The binder covers a surface of the mRNA interferase EndoA, from Planctomycetota, that is made mostly of strands and loops. The strands carry several nonpolar side chains, while the loops are rich in arginine.

Target sequence: MRSNLVIVDFRSTIPSAGVRPALVVQNNRDNTRMSNTIVVQVTTTIRRSIENTQLLIDQQHPDWKQSGLRRPSVINCSNIYTIRQQHIAKVIGSLSATTMEQINHCLRTALEL

The starting design is a helical minibinder of 78 residues: SLEEIRARIRYIERLQKQFAAKAEELGNIKGKAAREKRKFTYNEEIEVNQLQDDLIDIPEEIAELTQEIAQLTRELNN

Here is the predicted structure of the unmutated complex.
């Protein structure tokens, strides 16, 4: 479901990515109808400045506890992947509607929409 | 300016400390699994991947900061 933070097994498609968290951004009509979904990268690499296509989720963020993240992380909306839903190993948490509006802005910026 | 250079040096020092701490954490996870003669747990796999990314990315950020310091130093000498 859109807004879920999930663990994705990339090993069969992007071996260097391994097993890692990602954020589901595909609409829920397609999430219930299709074998694929769309996710964006979650990384623990935090630079001194955050790009307009990125959003920091750290321990002070209101969604920290519900996110299921174990380390401060950046949601990088410039790294977008289509994955098979069967490669989602686990749902670990979610982001609030307010935070997803910020993600919507990051996605529009990344795609120049 | 000299202040901009000093700020970048301080940030490099923090990155070097982060690198050392993350390298130690990675070694601890690998060592624990080896002593227990087992594969990584699912959570350990995730943490190892994240730590490995950080250990690649931190030196790259330090290199960028080092280049910025060199440029700022040249600007001071003009």
């Amino acid at each position: 479901m859109r807004s879920n933070l999930v663990i994705v097994d990339f090993r069969s498609t992007i071996p260097s990515a391994g097993v890692r968290p990602a954020l589901v951004v595909q609409n829920n009509r397609d999430n219930t109808r299709m074998s694929n979904t769309i996710v964006v990268q979650v990384t623990t690499t935090i630079r001194r400045s955050i790009e307009n296509t990125q959003l920091l989720i750290d321990q002070q963020h209101p969604d920290w506890k519900q996110s299921g993240l174990r380390r401060p992380s950046v949601i990088n909306c410039s790294n977008i992947y289509t994955i098979r839903q069967q490669h989602i190993a686990k749902v670990i948490g979610s982001l609030s509607a307010t935070t997803m509006e910020q993600i919507n802005h990051c996605l529009r910026t990344a795609l120049e929409l | 300016s000299l202040e901009e250079i000093r700020a970048r040096i301080r940030y490099i020092e923090r990155l070097q400390k982060q690198f050392a701490a993350k390298a130690e954490e990675l070694g601890n996870i690998k060592g624990k699994a080896a002593r227990e003669k087992r594969k990584f747990t699912y959570n350990e796999e995730i943490e190892v991947n994240q730590l490995q990314d950080d250990l690649i990315d931190i030196p790259e950020e330090i290199a960028e900061l080092t280049q910025e310091i060199a440029q700022l130093t040249r600007e001071l000498n003009n």

All structures and effects on binding described here come from computer modelling, not from measurement. Each candidate is compared with the current lead, the best design up to that point, beginning with the starting design.

## Candidate 1: L51W

Predicted affinity is lower with L51W, in the binder's second helix. The leucine only grazes target R71, and the tryptophan cannot be placed reliably. Its large ring may be hard to accommodate, but the contacts do not establish a cause.

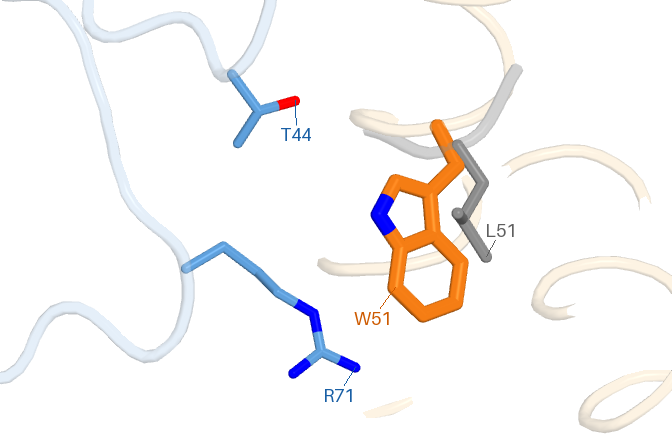
L51W beside target T44 and R71, with the old side chain in gray, the new one in orange and target residues in blue. In every panel, a dashed line is a polar contact in that particular model; a bond that most other predictions lack is treated as absent in the text.

## Candidate 2: E61R

E61R, further along the same helix, is predicted to impair binding. The glutamate rests against target R47, whereas the position of the arginine is uncertain. Placing a positive charge near target R47 and R48 probably turns attraction into repulsion.

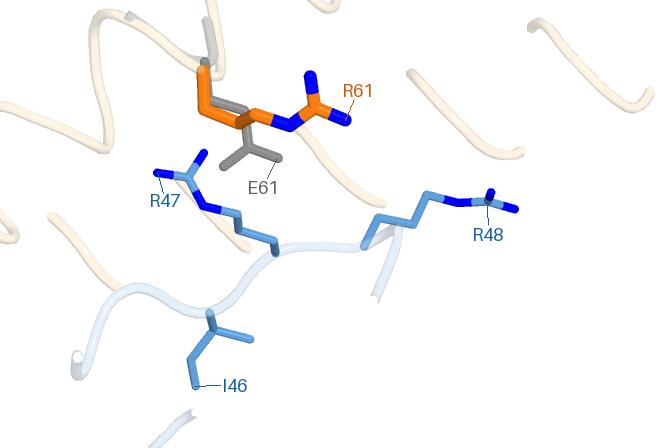
E61R with target residues I46, R47 and R48.

## Candidate 3: D54E

With D54E, the modelled interface improves greatly. The aspartate, midway along the second helix, hydrogen-bonds to target T44 and T45. Glutamate keeps a bond to T44, packs against both threonines and forms a salt bridge with target R71, suggesting that its extra methylene supplies useful reach. Binder D57 also trades its hydrogen bond to T45 for a salt bridge with target R47, while binder L65 leaves target R48. This candidate becomes the current lead.

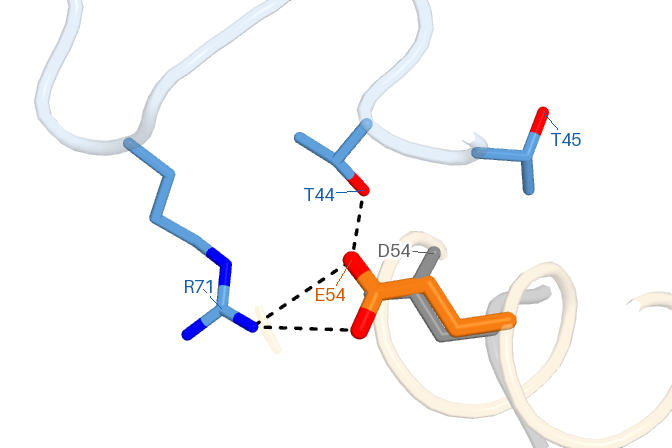
D54E with target T44, T45 and R71.

## Candidate 4: I46V

I46V leaves predicted affinity about the same. The isoleucine lies against I7 and V19 on the target's strands, and valine keeps both contacts while adding P21. Binder L65 regains target R48, but binder E61 loses its hydrogen bond to the R48 backbone. The nonpolar patch seems to accept either branched side chain, and the lead keeps isoleucine.

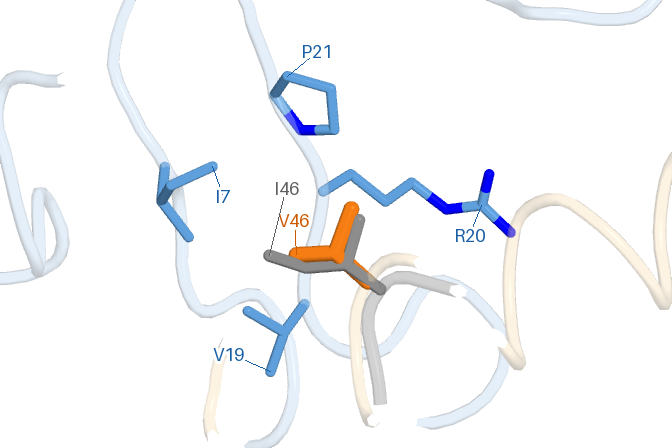
I46V beside target I7, V19, R20 and P21.

## Candidate 5: N43Y

The modelled interface is no better or worse for N43Y. The asparagine brushes R70 in a target loop, and tyrosine settles against it. Aromatic rings often pair well with arginine, but the closer contact brings no evident advantage and is not carried forward.

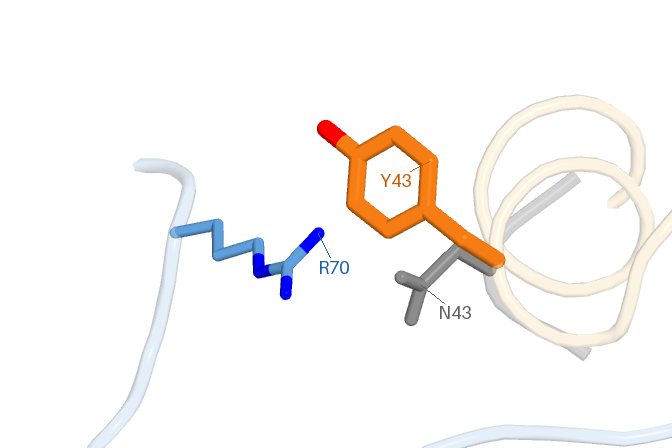
N43Y next to target R70.

## Candidate 6: Q50F

Under Q50F, the modelled interface deteriorates. Glutamine packs against target T44, and phenylalanine touches P21 as well. However, binder E54 loses its packing with target T45, and binder E61 its hydrogen bond to the target R48 backbone. The ring may gain its contact at the expense of the fit further along the helix.

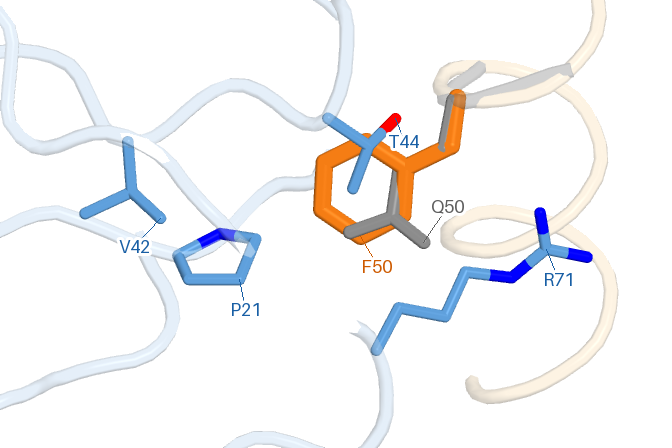
Q50F among target P21, V42, T44 and R71.

## Candidate 7: Y42L

Y42L is predicted to improve binding. The tyrosine hydrogen-bonds to target D9 and lies against V19 and A89, whereas leucine makes only glancing contact with target I7, V19 and K90. Binder I46, one turn away, now reaches target P21. The smaller residue may let its neighbour settle, although its own contacts do not explain the gain. Y42L joins D54E in the current lead.

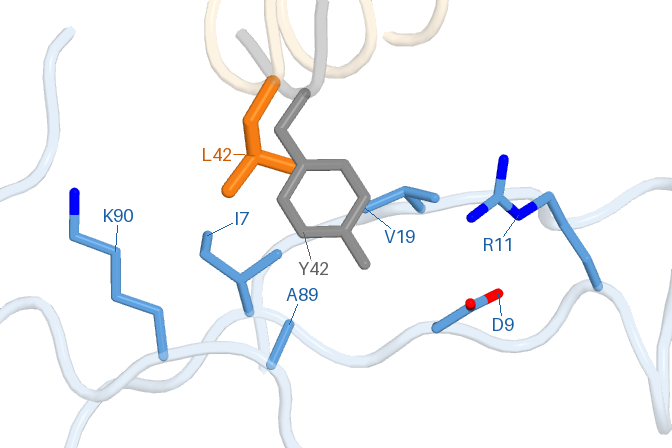
Y42L with target I7, D9, R11, V19, A89 and K90.

## Candidate 8: I46V

In the presence of binder L42, I46V has little effect on predicted affinity. Both isoleucine and valine touch target I7, V19 and P21. L42 gains packing against target I7, A89 and K90, but with no net benefit, and the lead is unchanged.

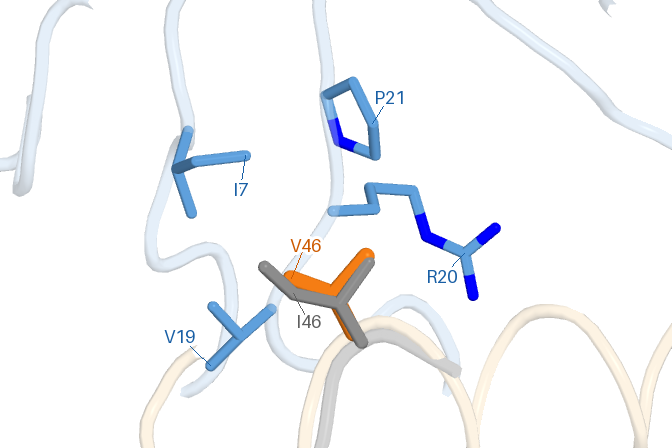
I46V facing target I7, V19, R20 and P21.

## Candidate 9: Q50T

Predicted affinity is much lower with Q50T. Threonine preserves the contact with target T44, yet binder I46, E54 and E61 lose contacts with target P21, T45 and the R48 backbone, respectively. New contacts from binder E45 to target R11 and V19 do not compensate. Short, branched and less suited to a helix than glutamine, threonine may alter how the helix sits.

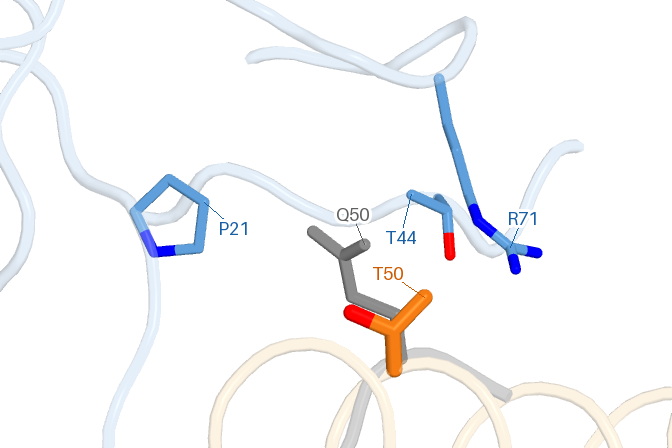
Q50T near target P21, T44 and R71.

## Candidate 10: N43D

N43D makes no appreciable difference to predicted binding. Packing between the asparagine and target R70 gives way to a salt bridge. The cost of stripping water from the charges may cancel their attraction, and the lead retains asparagine.

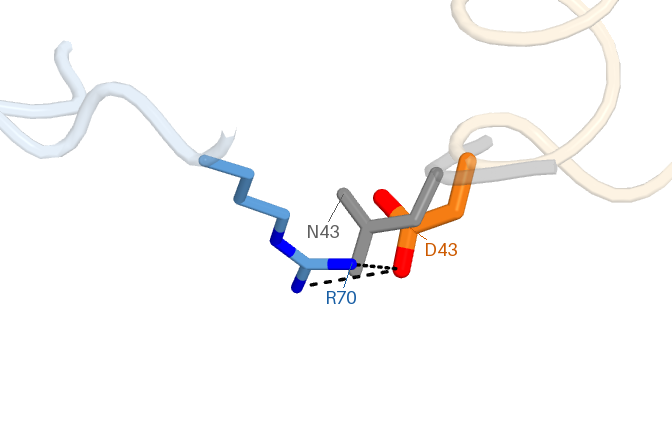
N43D alongside target R70.

## Candidate 11: N49V

Predicted affinity holds steady with N49V. The asparagine hydrogen-bonds to the backbone of target V19, while valine merely skims the stretch from A17 to R20. Binder E45 gains a salt bridge with target R11 as binder E47 loses one with target R71. The hydrogen bond appears dispensable or compensated, and the mutation is not kept.

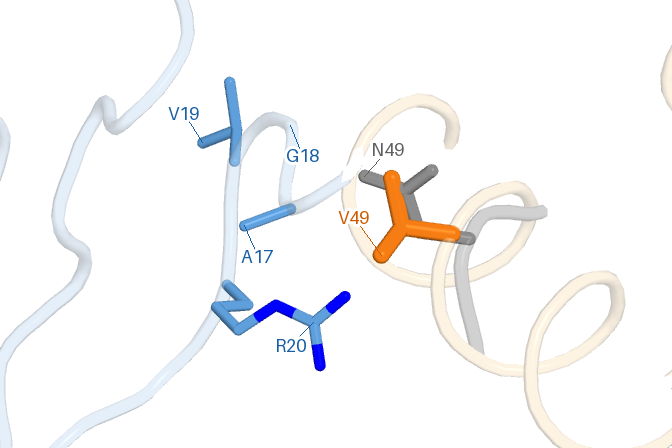
N49V along target A17, G18, V19 and R20.

## Candidate 12: I46M

I46M is predicted to impair binding. Methionine retains the contacts with target I7 and P21 but loses V19, and binder E61 loses its bond to the target R48 backbone. Added contacts from binder L42 and E45 do not make up the difference. A flexible, unbranched chain probably fits this patch less well than isoleucine or valine.

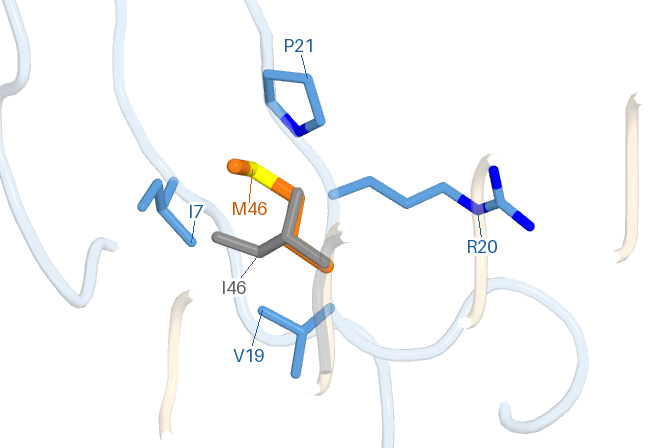
I46M with target I7, V19, R20 and P21.

## Candidate 13: E60D

With E60D, predicted affinity is essentially unchanged. Both acids lie at the fringe of target R47, so their length seems to matter little. Binder E61 loses its bond to the target R48 backbone here too, a reminder that this loss alone need not be costly. The lead keeps E60.

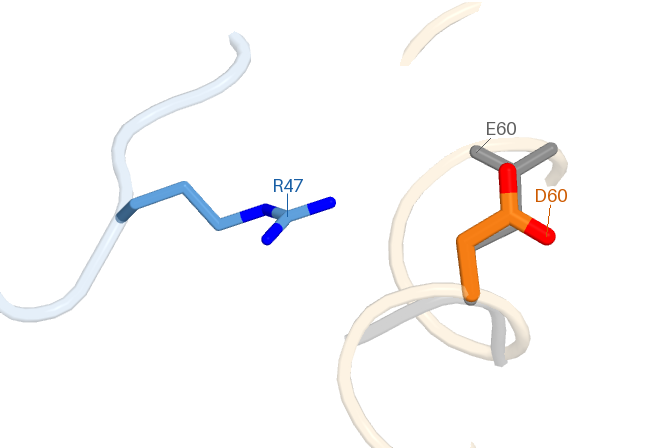
E60D near target R47.

## Candidate 14: Q50F

When Q50F is made in the lead carrying L42, the modelled interface deteriorates sharply. Phenylalanine again adds target P21 to the T44 contact, but binder I46 now loses P21, suggesting competition for the same surface. Binder N43 also parts from target R70, and binder E61 from the target R48 backbone. A salt bridge from binder E45 to target R11 does not rescue the candidate.

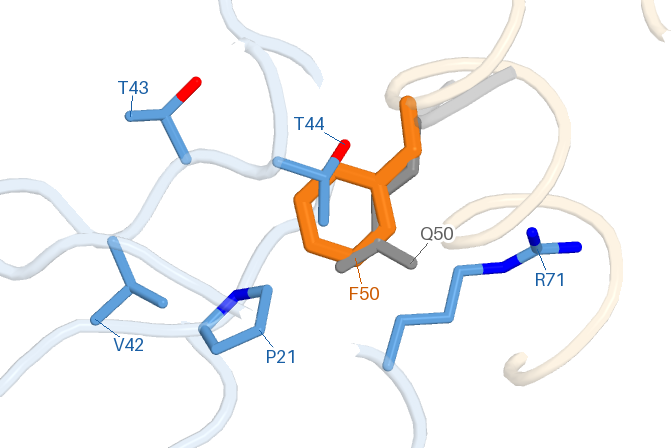
Q50F with target P21, V42, T43, T44 and R71.

## Candidate 15: E47D

Predicted affinity is higher with E47D. The glutamate forms a salt bridge with target R71 alone, whereas aspartate pairs with both R70 and R71 and packs against the latter. Binder N43 gains hydrogen bonds to R70, and binder K22 no longer lies close to the like charge of R71, although binder I46 loses target P21. The shorter acid appears to hold this arginine pair in a more favorable arrangement. E47D enters the current lead.

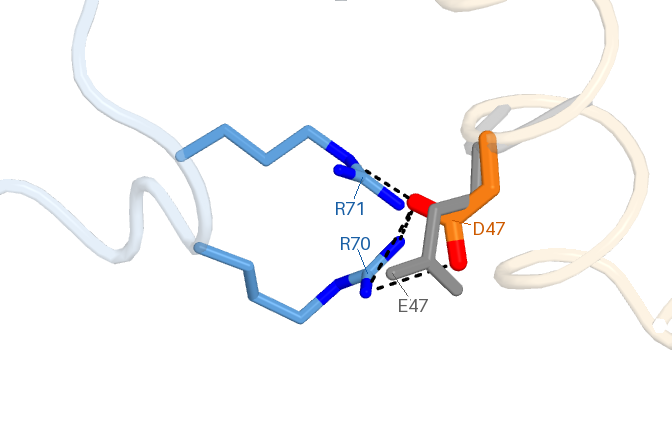
E47D beside target R70 and R71.

## Candidate 16: I46D

I46D is predicted to impair binding severely. Packing against target I7 and V19 disappears, and the aspartate instead forms a salt bridge with target R70. Neither this nor a new hydrogen bond from binder Q50 to target T44 offsets the change, presumably because the nonpolar patch has lost its partner.

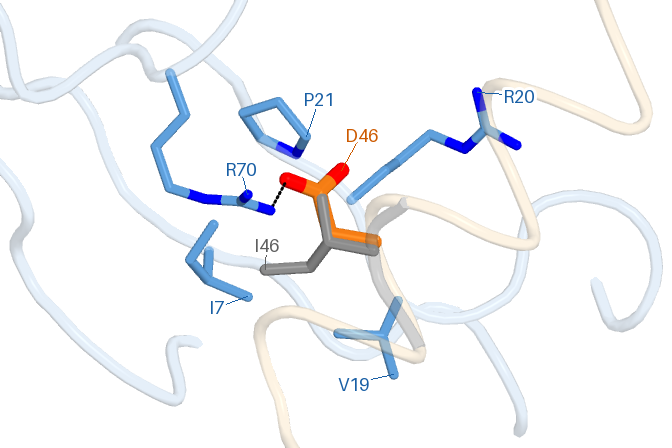
I46D among target I7, V19, R20, P21 and R70.

## Candidate 17: D47Y

With D47Y, predicted affinity is far lower. Tyrosine still lies against target R71 but cannot reproduce the salt bridges to R70 and R71. Binder E25 also loses its salt bridge with R71, binder K22 is again near that positive charge, and binder Y11 leaves target R48. Packing alone seems a poor substitute for negative charge at this position.

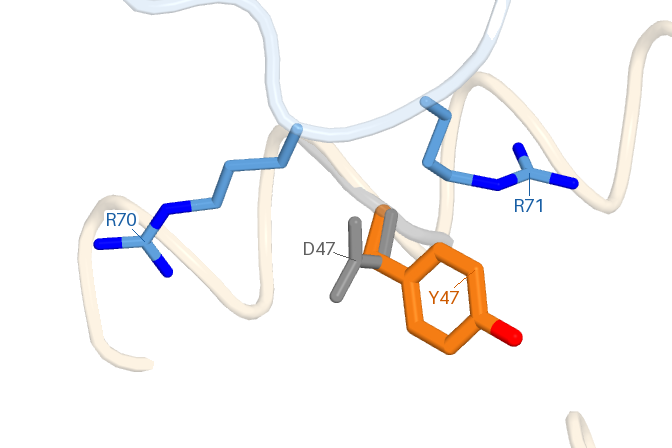
D47Y with target R70 and R71.

## Candidate 18: I46K

The modelled interface deteriorates markedly with I46K. Lysine touches target I7 and P21 but gives up V19, and binder N43 loses its hydrogen bonds and packing with target R70. A positive charge is probably unwelcome both on the nonpolar patch and near the arginine.

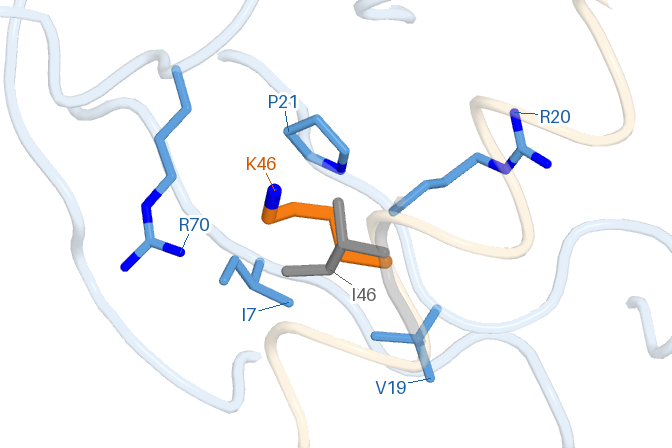
I46K beside target I7, V19, R20, P21 and R70.

## Candidate 19: A70K

A70K, toward the end of the second helix, is neutral for predicted binding. Neither alanine nor lysine makes a lasting contact with the target, which likely explains the tolerance. Binder L51 gains packing against target R71 without evident effect, and the mutation is not adopted.

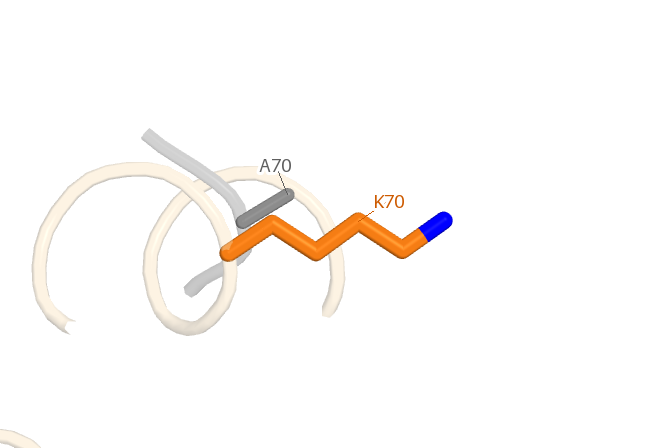
A70K, with no target residue near enough to be drawn.

## What the target wants from a binder

The best design overall is candidate 15, which combines Y42L, E47D and D54E. Its interface is modelled with confidence, and its predicted affinity is far higher than that of the starting design.

Final sequence: SLEEIRARIRYIERLQKQFAAKAEELGNIKGKAAREKRKFTLNEEIDVNQLQDELIDIPEEIAELTQEIAQLTRELNN

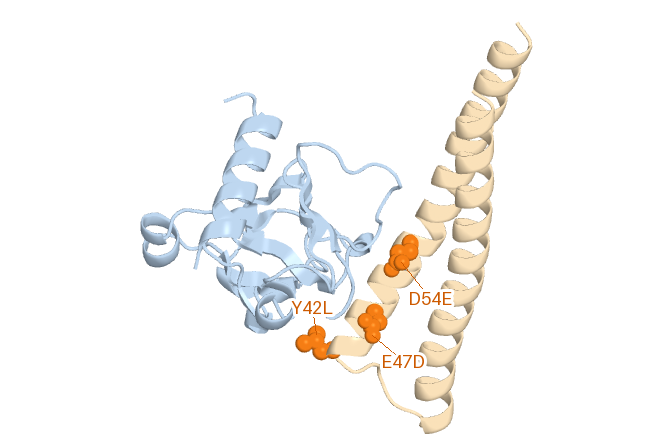
The final complex, with the target in pale blue, the binder in pale orange and the side chains changed by Y42L, E47D and D54E as orange spheres.

The predictions favor an acidic helix face laid along the target's arginines, with side-chain length matched to each site. Aspartate suits binder position 47, opposite target R70 and R71. Glutamate suits position 54, against target T44 and T45, although its salt bridge to R71 does not persist in the final model. Binder D57, E61 and E64 gather around target R47, while binder E25, E45 and D53 pair with target R71, R11 and R20, respectively.

Over target I7 and V19, the predictions favor a branched nonpolar residue, isoleucine or valine, at binder position 46, and leucine over tyrosine at 42. Glutamine is preferred at 50, while positions 43, 49, 60 and 70 tolerate the replacements tried. The predictions argue against either charge or methionine at 46, tyrosine at 47, phenylalanine or threonine at 50, tryptophan at 51 and a reversal of charge at 61.